# Design review: a minibinder for an Erysipelothrix phosphoribohydrolase

The binder covered two adjoining areas on cytokinin riboside 5'-monophosphate phosphoribohydrolase from Erysipelothrix. One was a hydrophobic patch of methionine, leucine and isoleucine side chains with a charged rim. The other was a recess lined by glycine-rich loops. Binding was never measured; every structure and outcome here is a computed prediction.

Target sequence: MKIAVFCGSKMPEESIYRDEAIALANALVAQNIELVYGGAKIGIMGLIADTMLNQGGTVIGVMPHILSDKEIMHTGLTEAILVDDMSERKNIMNEMADAFIAFPGGCGTMDEIFEVITLNQIGHFSKPCGFVNVDGYYDGIETYINRAVAVGFTSPEHGTAITFKKNSIELIDSLIK

Starting 76-residue binder: MFEFFEKALLRYLKSSGGEKRRLRREMRRIIRFYNKKDRRKARRLLRKLEKASGEEEKKVGREFAKFMYRIYLALR

Co-folded model of the target and the binder:
Amino acid sequence: MKIAVFCGSKMPEESIYRDEAIALANALVAQNIELVYGGAKIGIMGLIADTMLNQGGTVIGVMPHILSDKEIMHTGLTEAILVDDMSERKNIMNEMADAFIAFPGGCGTMDEIFEVITLNQIGHFSKPCGFVNVDGYYDGIETYINRAVAVGFTSPEHGTAITFKKNSIELIDSLIK
Amino acid sequence: MFEFFEKALLRYLKSSGGEKRRLRREMRRIIRFYNKKDRRKARRLLRKLEKASGEEEKKVGREFAKFMYRIYLALR
């Protein structure tokens, strides 16, 4: 089983995000779940990848050829899939993953997870997705979704298909059911 | 923003003549949205790209792409 994780590149000052990233990585290894991500080596995304690789976990990176350099790309990946551009990278990641996780991150993370949410809603595929809502980080997103359902811009079925959990272990358990 | 820049750069590396001039203008417009420090380096790389040819052009193109991608990455 493959899970794509979307997350930020920075390392926040608060240890709760670092600790939760480690918990996510440990839970993926414990369940024999393969990680699919953008392939970069820095910040939270590098920490998740390193934590899995140090335990013999499978980590797959997807990166455009023009960016495939030791300065950018993680050099210890189990597999590196090189693609023509960022559009192909998104397509390959979305098609190969069985489920999707938004870990805390910025607007790039939102762009990635909401593309998946949209693909589910239009029926392109039907794949589980959810948010690691550690420390209430995604409370605002959950409120937005619930309001979109209440007003009628999102169906109740599509709204309940988006999972929010307070930690990575609960979220992974929910996604693999 | 990186996707727009990447598209222009990849086309530039495969084009010639007036198309290169158009794509340089497009990349210059994208660069204007960046902070002062990043704009200065991006403009320097664009000038270096303009003066390059053959294998040097590809090398400079990769350097430029990596620089712009690091900015994108920092915003995730």

Binder helices 1 and 4 lay across the patch, around target I66, L67, I72 and M86. The binder's C-terminal end reached the loops containing target G8 and G106.

## L9V

The L9V mutant was predicted to be affinity-lowering relative to the starting design. Binder L9, in helix 1, had only grazed target I66, and with valine no reliable pose emerged. Valine is shorter and less suited to a helix, so the cost may have come through the binder's own fold. The starting design remained the current lead.

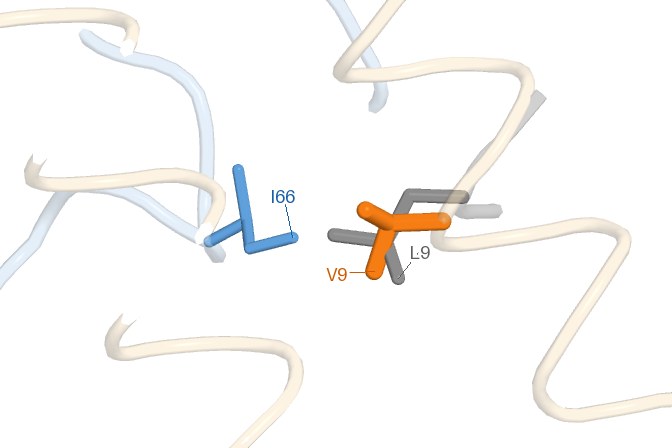
L9V beside target I66, with the old side chain in gray, the new one in orange and the target in blue. Dashes in these pictures mark polar contacts in a single prediction; the text counts only contacts that most of the models share.

## L75M

L75M yielded a binder predicted to be about equivalent to the current lead. At the end of helix 4, leucine and methionine both just brushed target G106, C107 and G108, consistent with an exchange between hydrophobic side chains of similar size. The replacement was not kept.

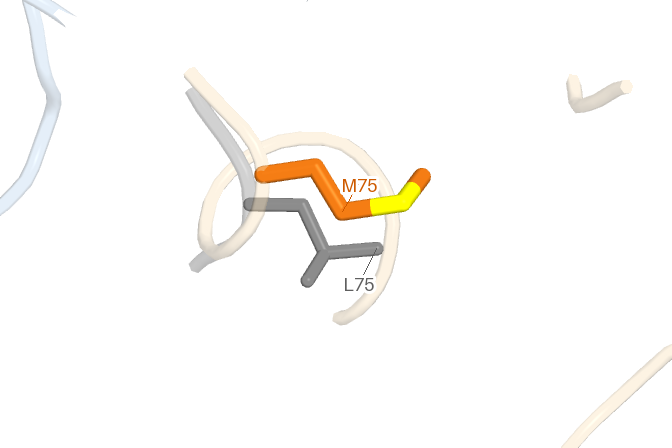
L75M, with no target residue near enough to be drawn.

## Y69F

Under Y69F, the modelled interface became stronger. Binder Y69, in helix 4, had rested against target L67, I72 and M86 and hydrogen-bonded to R89. Phenylalanine gave up that bond, retained the packing and added target M63, while binder L73 stopped packing against target S9. Removing the hydroxyl probably let the ring settle better into hydrophobic surroundings. This mutant became the current lead.

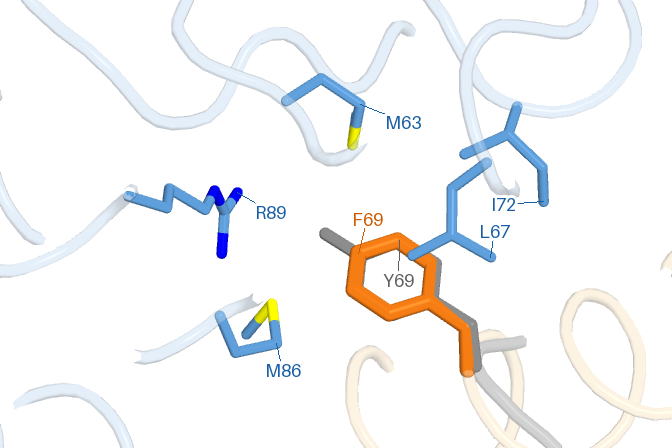
Y69F among target M63, L67, I72, M86 and R89.

## R76F

Within the binder, R76F greatly increased predicted affinity. In the current lead, the terminal arginine had packed against target G8 and M45, made backbone hydrogen bonds to G106 and T109, and formed a salt bridge with E112. Phenylalanine instead lay against target G8, G108, T109 and E112, with its backbone bonded to S9.

Its neighbours gained too: binder L73 regained packing against target S9, binder A74 made a backbone hydrogen bond to target K10, and binder L75 settled against target C107. A flat ring plausibly suited the exposed backbone of these loops and helped seat the whole terminus. R76F was carried forward with Y69F.

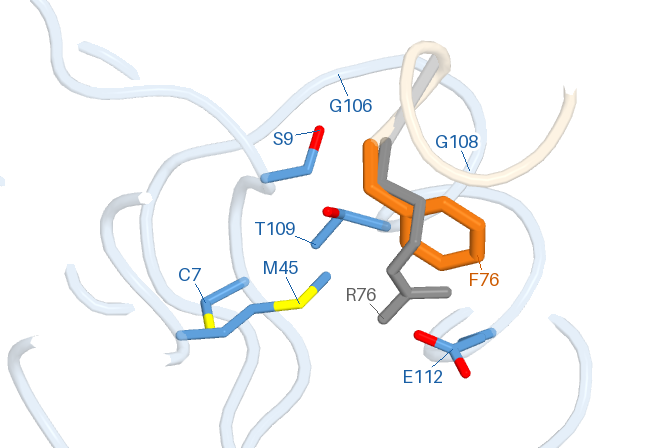
R76F with target C7, S9, M45, G106, G108, T109 and E112.

## Y72M

In the computed complex, the Y72M mutant bound far less favorably than the current lead. Binder Y72, in helix 4, had leaned on target M86, whereas the mutant could not be placed with confidence. Aromatic rings pair well with methionine sulfur, and a flexible chain probably could not supply the same broad face. Tyrosine stayed.

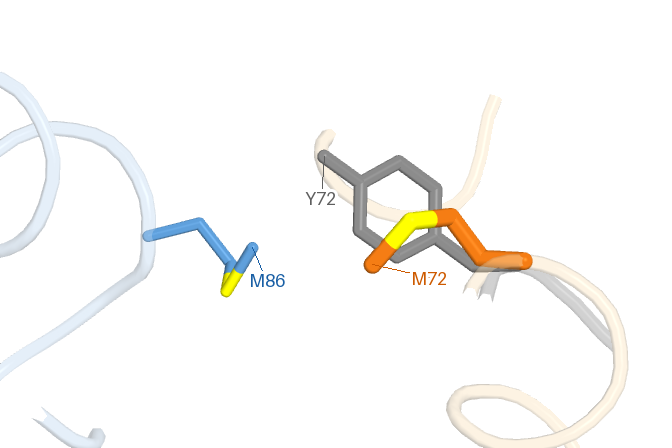
Y72M next to target M86.

## Y72P

Adding Y72P was expected to make binding much weaker. It removed the ring that met target M86 and left no dependable pose. Proline also lacks the backbone hydrogen that a helix needs, so it may have distorted helix 4. It was discarded.

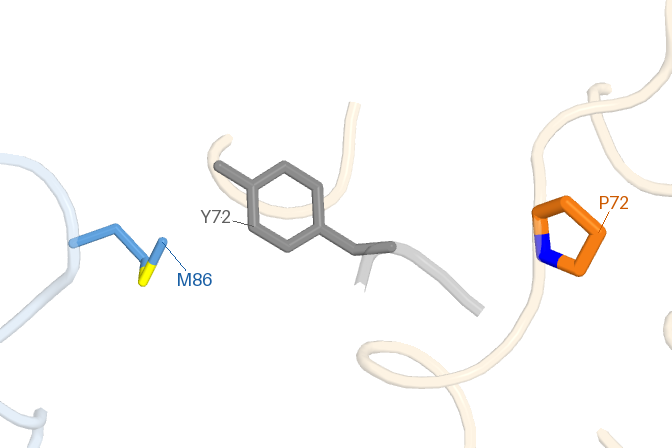
Y72P laid onto the earlier design's pose, beside target M86.

## A74W

The A74W mutant was computed to be affinity-lowering and was dropped. This helix 4 position kept its backbone hydrogen bond to target K10, and tryptophan added packing against the same lysine. The contacts did not explain the decline; extra contact alone was no guarantee of improvement.

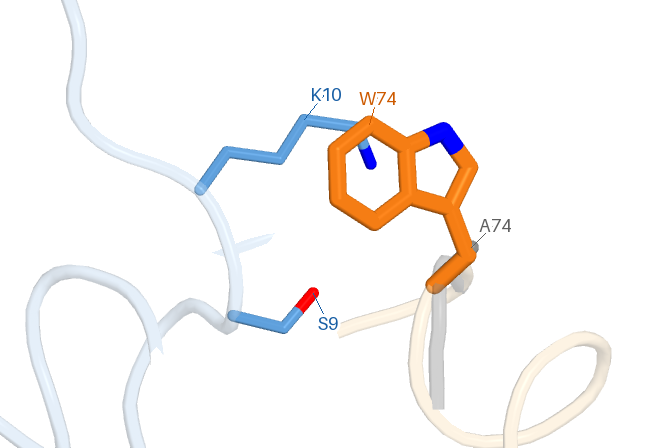
A74W near target S9 and K10.

## G61S

G61S, applied to the current lead, yielded a looser predicted binder. Glycine and serine at this helix 4 position both made only glancing contact with target I66. Room for a side chain may have been limited, but the contacts offered no clear cause. Glycine was retained.

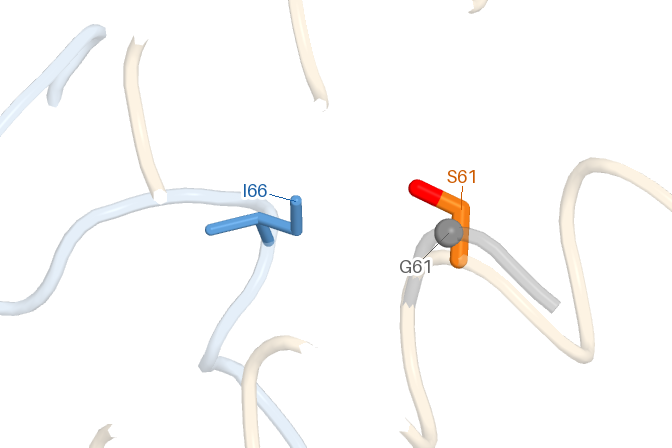
G61S near target I66.

## L9P

Under L9P, the predicted interface became much weaker. Binder L9's marginal contact with target I66 gave way to an uncertain pose, as it had with valine. Proline disrupts helices more severely than valine does, so both results suggested that leucine supported the structure of helix 1. The current lead was unchanged.

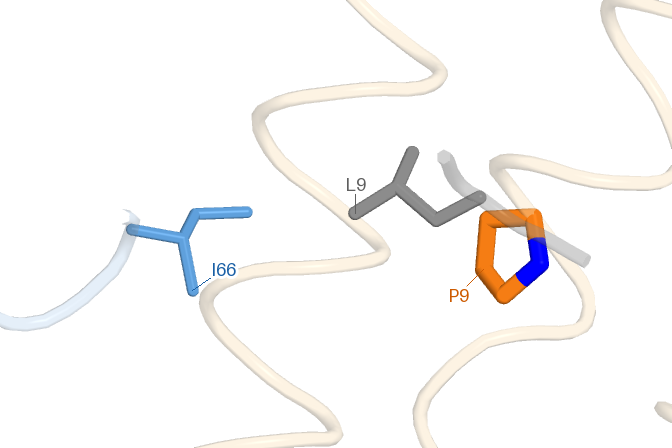
L9P beside target I66.

## F76L

At the binder's terminus, F76L sharply decreased computed affinity. Leucine still met target G8 and G108 but lost the packing against T109 and E112 and the backbone bonds to S9. Binder L73 also lost its packing against target S9, and binder A74 its bond to target K10. Hydrophobicity alone was apparently insufficient without the ring's reach and shape, and phenylalanine stayed.

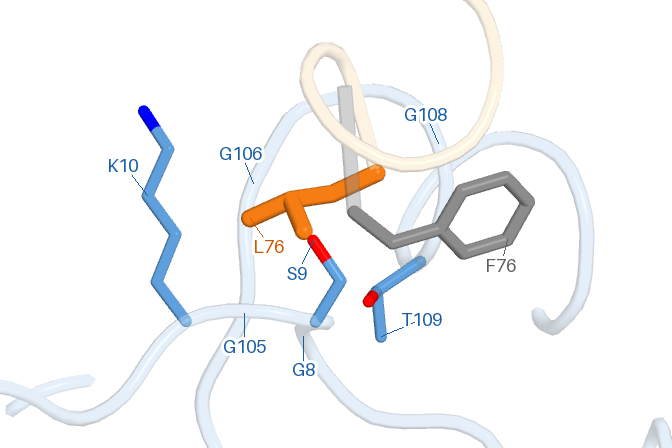
F76L with target G8, S9, K10, G105, G106, G108 and T109.

## F2L

In the modelled complex, the F2L mutant bound far less favorably than the current lead. Binder F2, at the start of helix 1, had spanned target L67 and M86, while leucine held no consistent contact with the target. The smaller side chain probably fell short of the patch. It was not adopted.

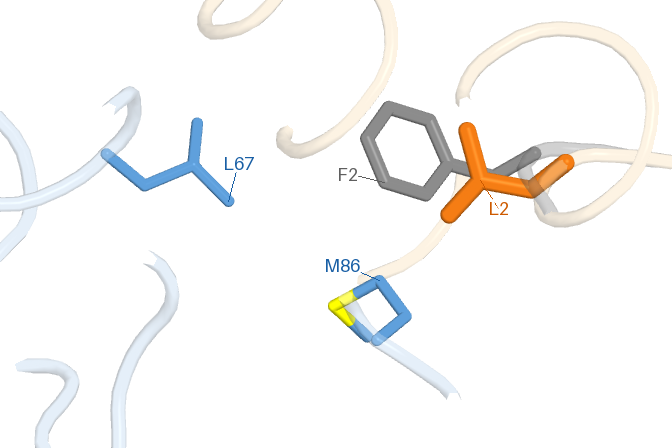
F2L with target L67 and M86.

## E6L

Adding E6L was predicted to make binding tighter. Binder E6, in helix 1, had lain against target D85 and M86 and hydrogen-bonded to the M86 backbone. Leucine packed against target P64 instead, and binder F69 lost its contact with target M86. The benefit may have come from removing a negative charge beside target D85 while offering a nonpolar partner to P64. E6L joined Y69F and R76F in the current lead.

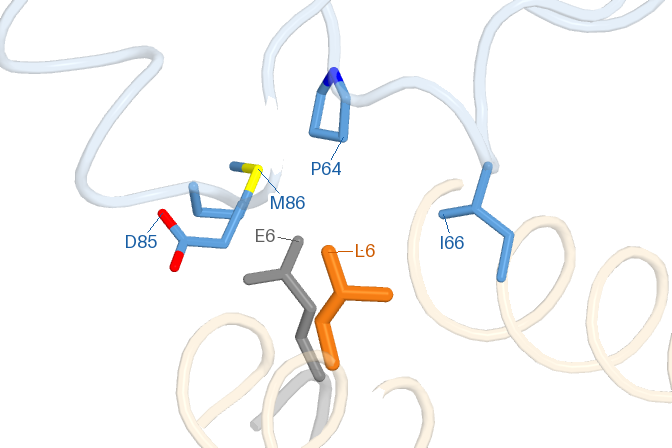
E6L among target P64, I66, D85 and M86.

## F76Q

The F76Q mutant was modelled as affinity-lowering. Glutamine preserved the packing against target G8 and G108, along with the backbone bond to target G106 that binder F76 now made. It exchanged packing against target T109 and E112 for hydrogen bonds to them. As with leucine, binder L73 lost its packing against target S9, and binder A74 its bond to target K10. Polar bonds seemingly could not make up for the ring's fit, and phenylalanine was kept.

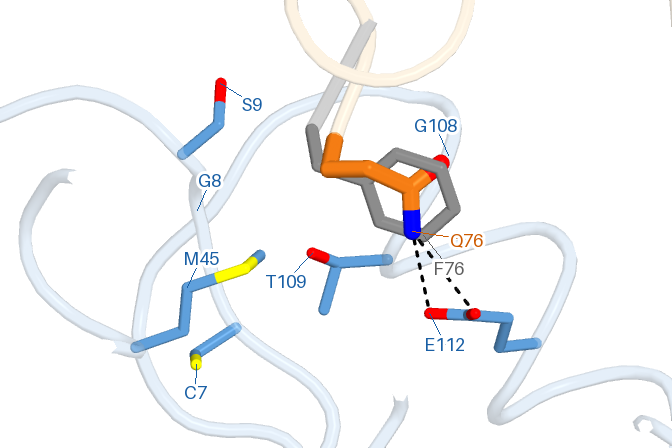
F76Q with target C7, G8, S9, M45, G108, T109 and E112.

## L10K

L10K yielded a binder expected to hold the target more loosely. Binder L10, in helix 1, had covered target I66, whereas lysine hydrogen-bonded to the backbone of target D84. A bond competing with water was probably worth less than the hydrophobic contact it replaced. Leucine stayed.

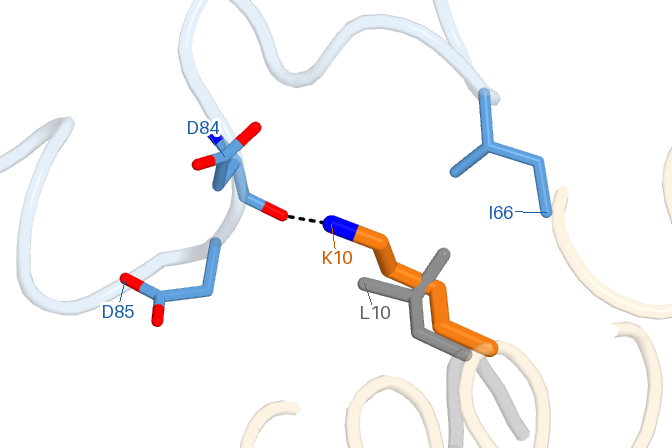
L10K with target I66, D84 and D85.

## L75W

Under L75W, the computed interface became weaker. The end of helix 4 kept its backbone hydrogen bonds to target C107 and G108, but leucine's packing against C107 disappeared. Tryptophan may have been too bulky to lie against this loop, where the slimmer methionine had been tolerated in the starting design. The replacement was not kept.

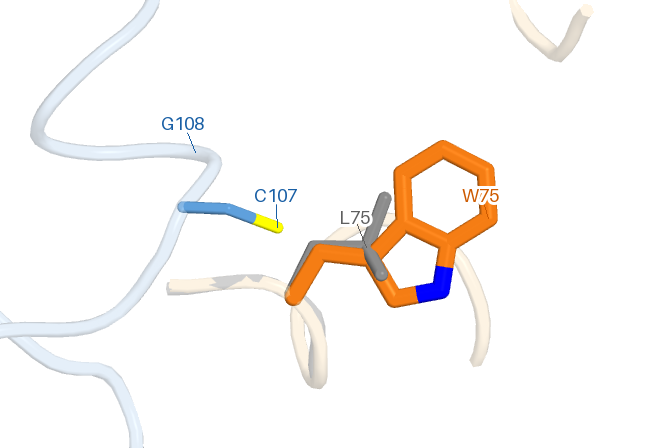
L75W beside target C107 and G108.

## The resulting design

The best design overall carried E6L, Y69F and R76F. It was predicted to bind far better than the start, and its interface was modelled with confidence.

Final sequence: MFEFFLKALLRYLKSSGGEKRRLRREMRRIIRFYNKKDRRKARRLLRKLEKASGEEEKKVGREFAKFMFRIYLALF

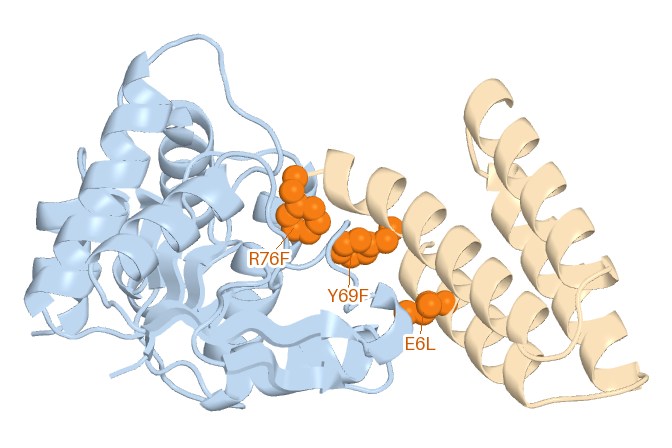
The whole final complex, with the target in pale blue, the binder in pale orange and the side chains changed by E6L, Y69F and R76F as orange spheres.

## What this target wanted from a binder

On the hydrophobic patch, the predictions favored aromatic rings: binder F2 against target L67 and M86, binder Y72 against target M86, and binder F69, without a hydroxyl, against target M63, L67 and I72. Leucine was preferred at binder positions 6 and 10, facing target P64 and I66 respectively.

In the glycine-rich recess, they favored phenylalanine at binder position 76 over arginine, leucine or glutamine. The backbone of binder residues 73 to 76 hydrogen-bonded to the target loops, with alanine preferred to tryptophan at 74 and a medium-sized hydrophobic side chain suiting 75.

Other contacts persisted but were never varied, so their worth remained untested. Binder L73 packed against target A40, I42 and M45, and binder A65 against target I66. Salt bridges linked binder E3 to target K90, binder K66 to target D69 and E71, and binder R70 to target E71.

The predictions argued against removing the aromatic rings, putting proline within the helices, placing tryptophan at 74 or 75, or using lysine at 10. They also favored retaining binder L9 and G61, despite their scant contact with the target. At binder positions 6, 10, 69 and 76, well-fitted nonpolar packing was favored over a side-chain hydrogen bond or salt bridge.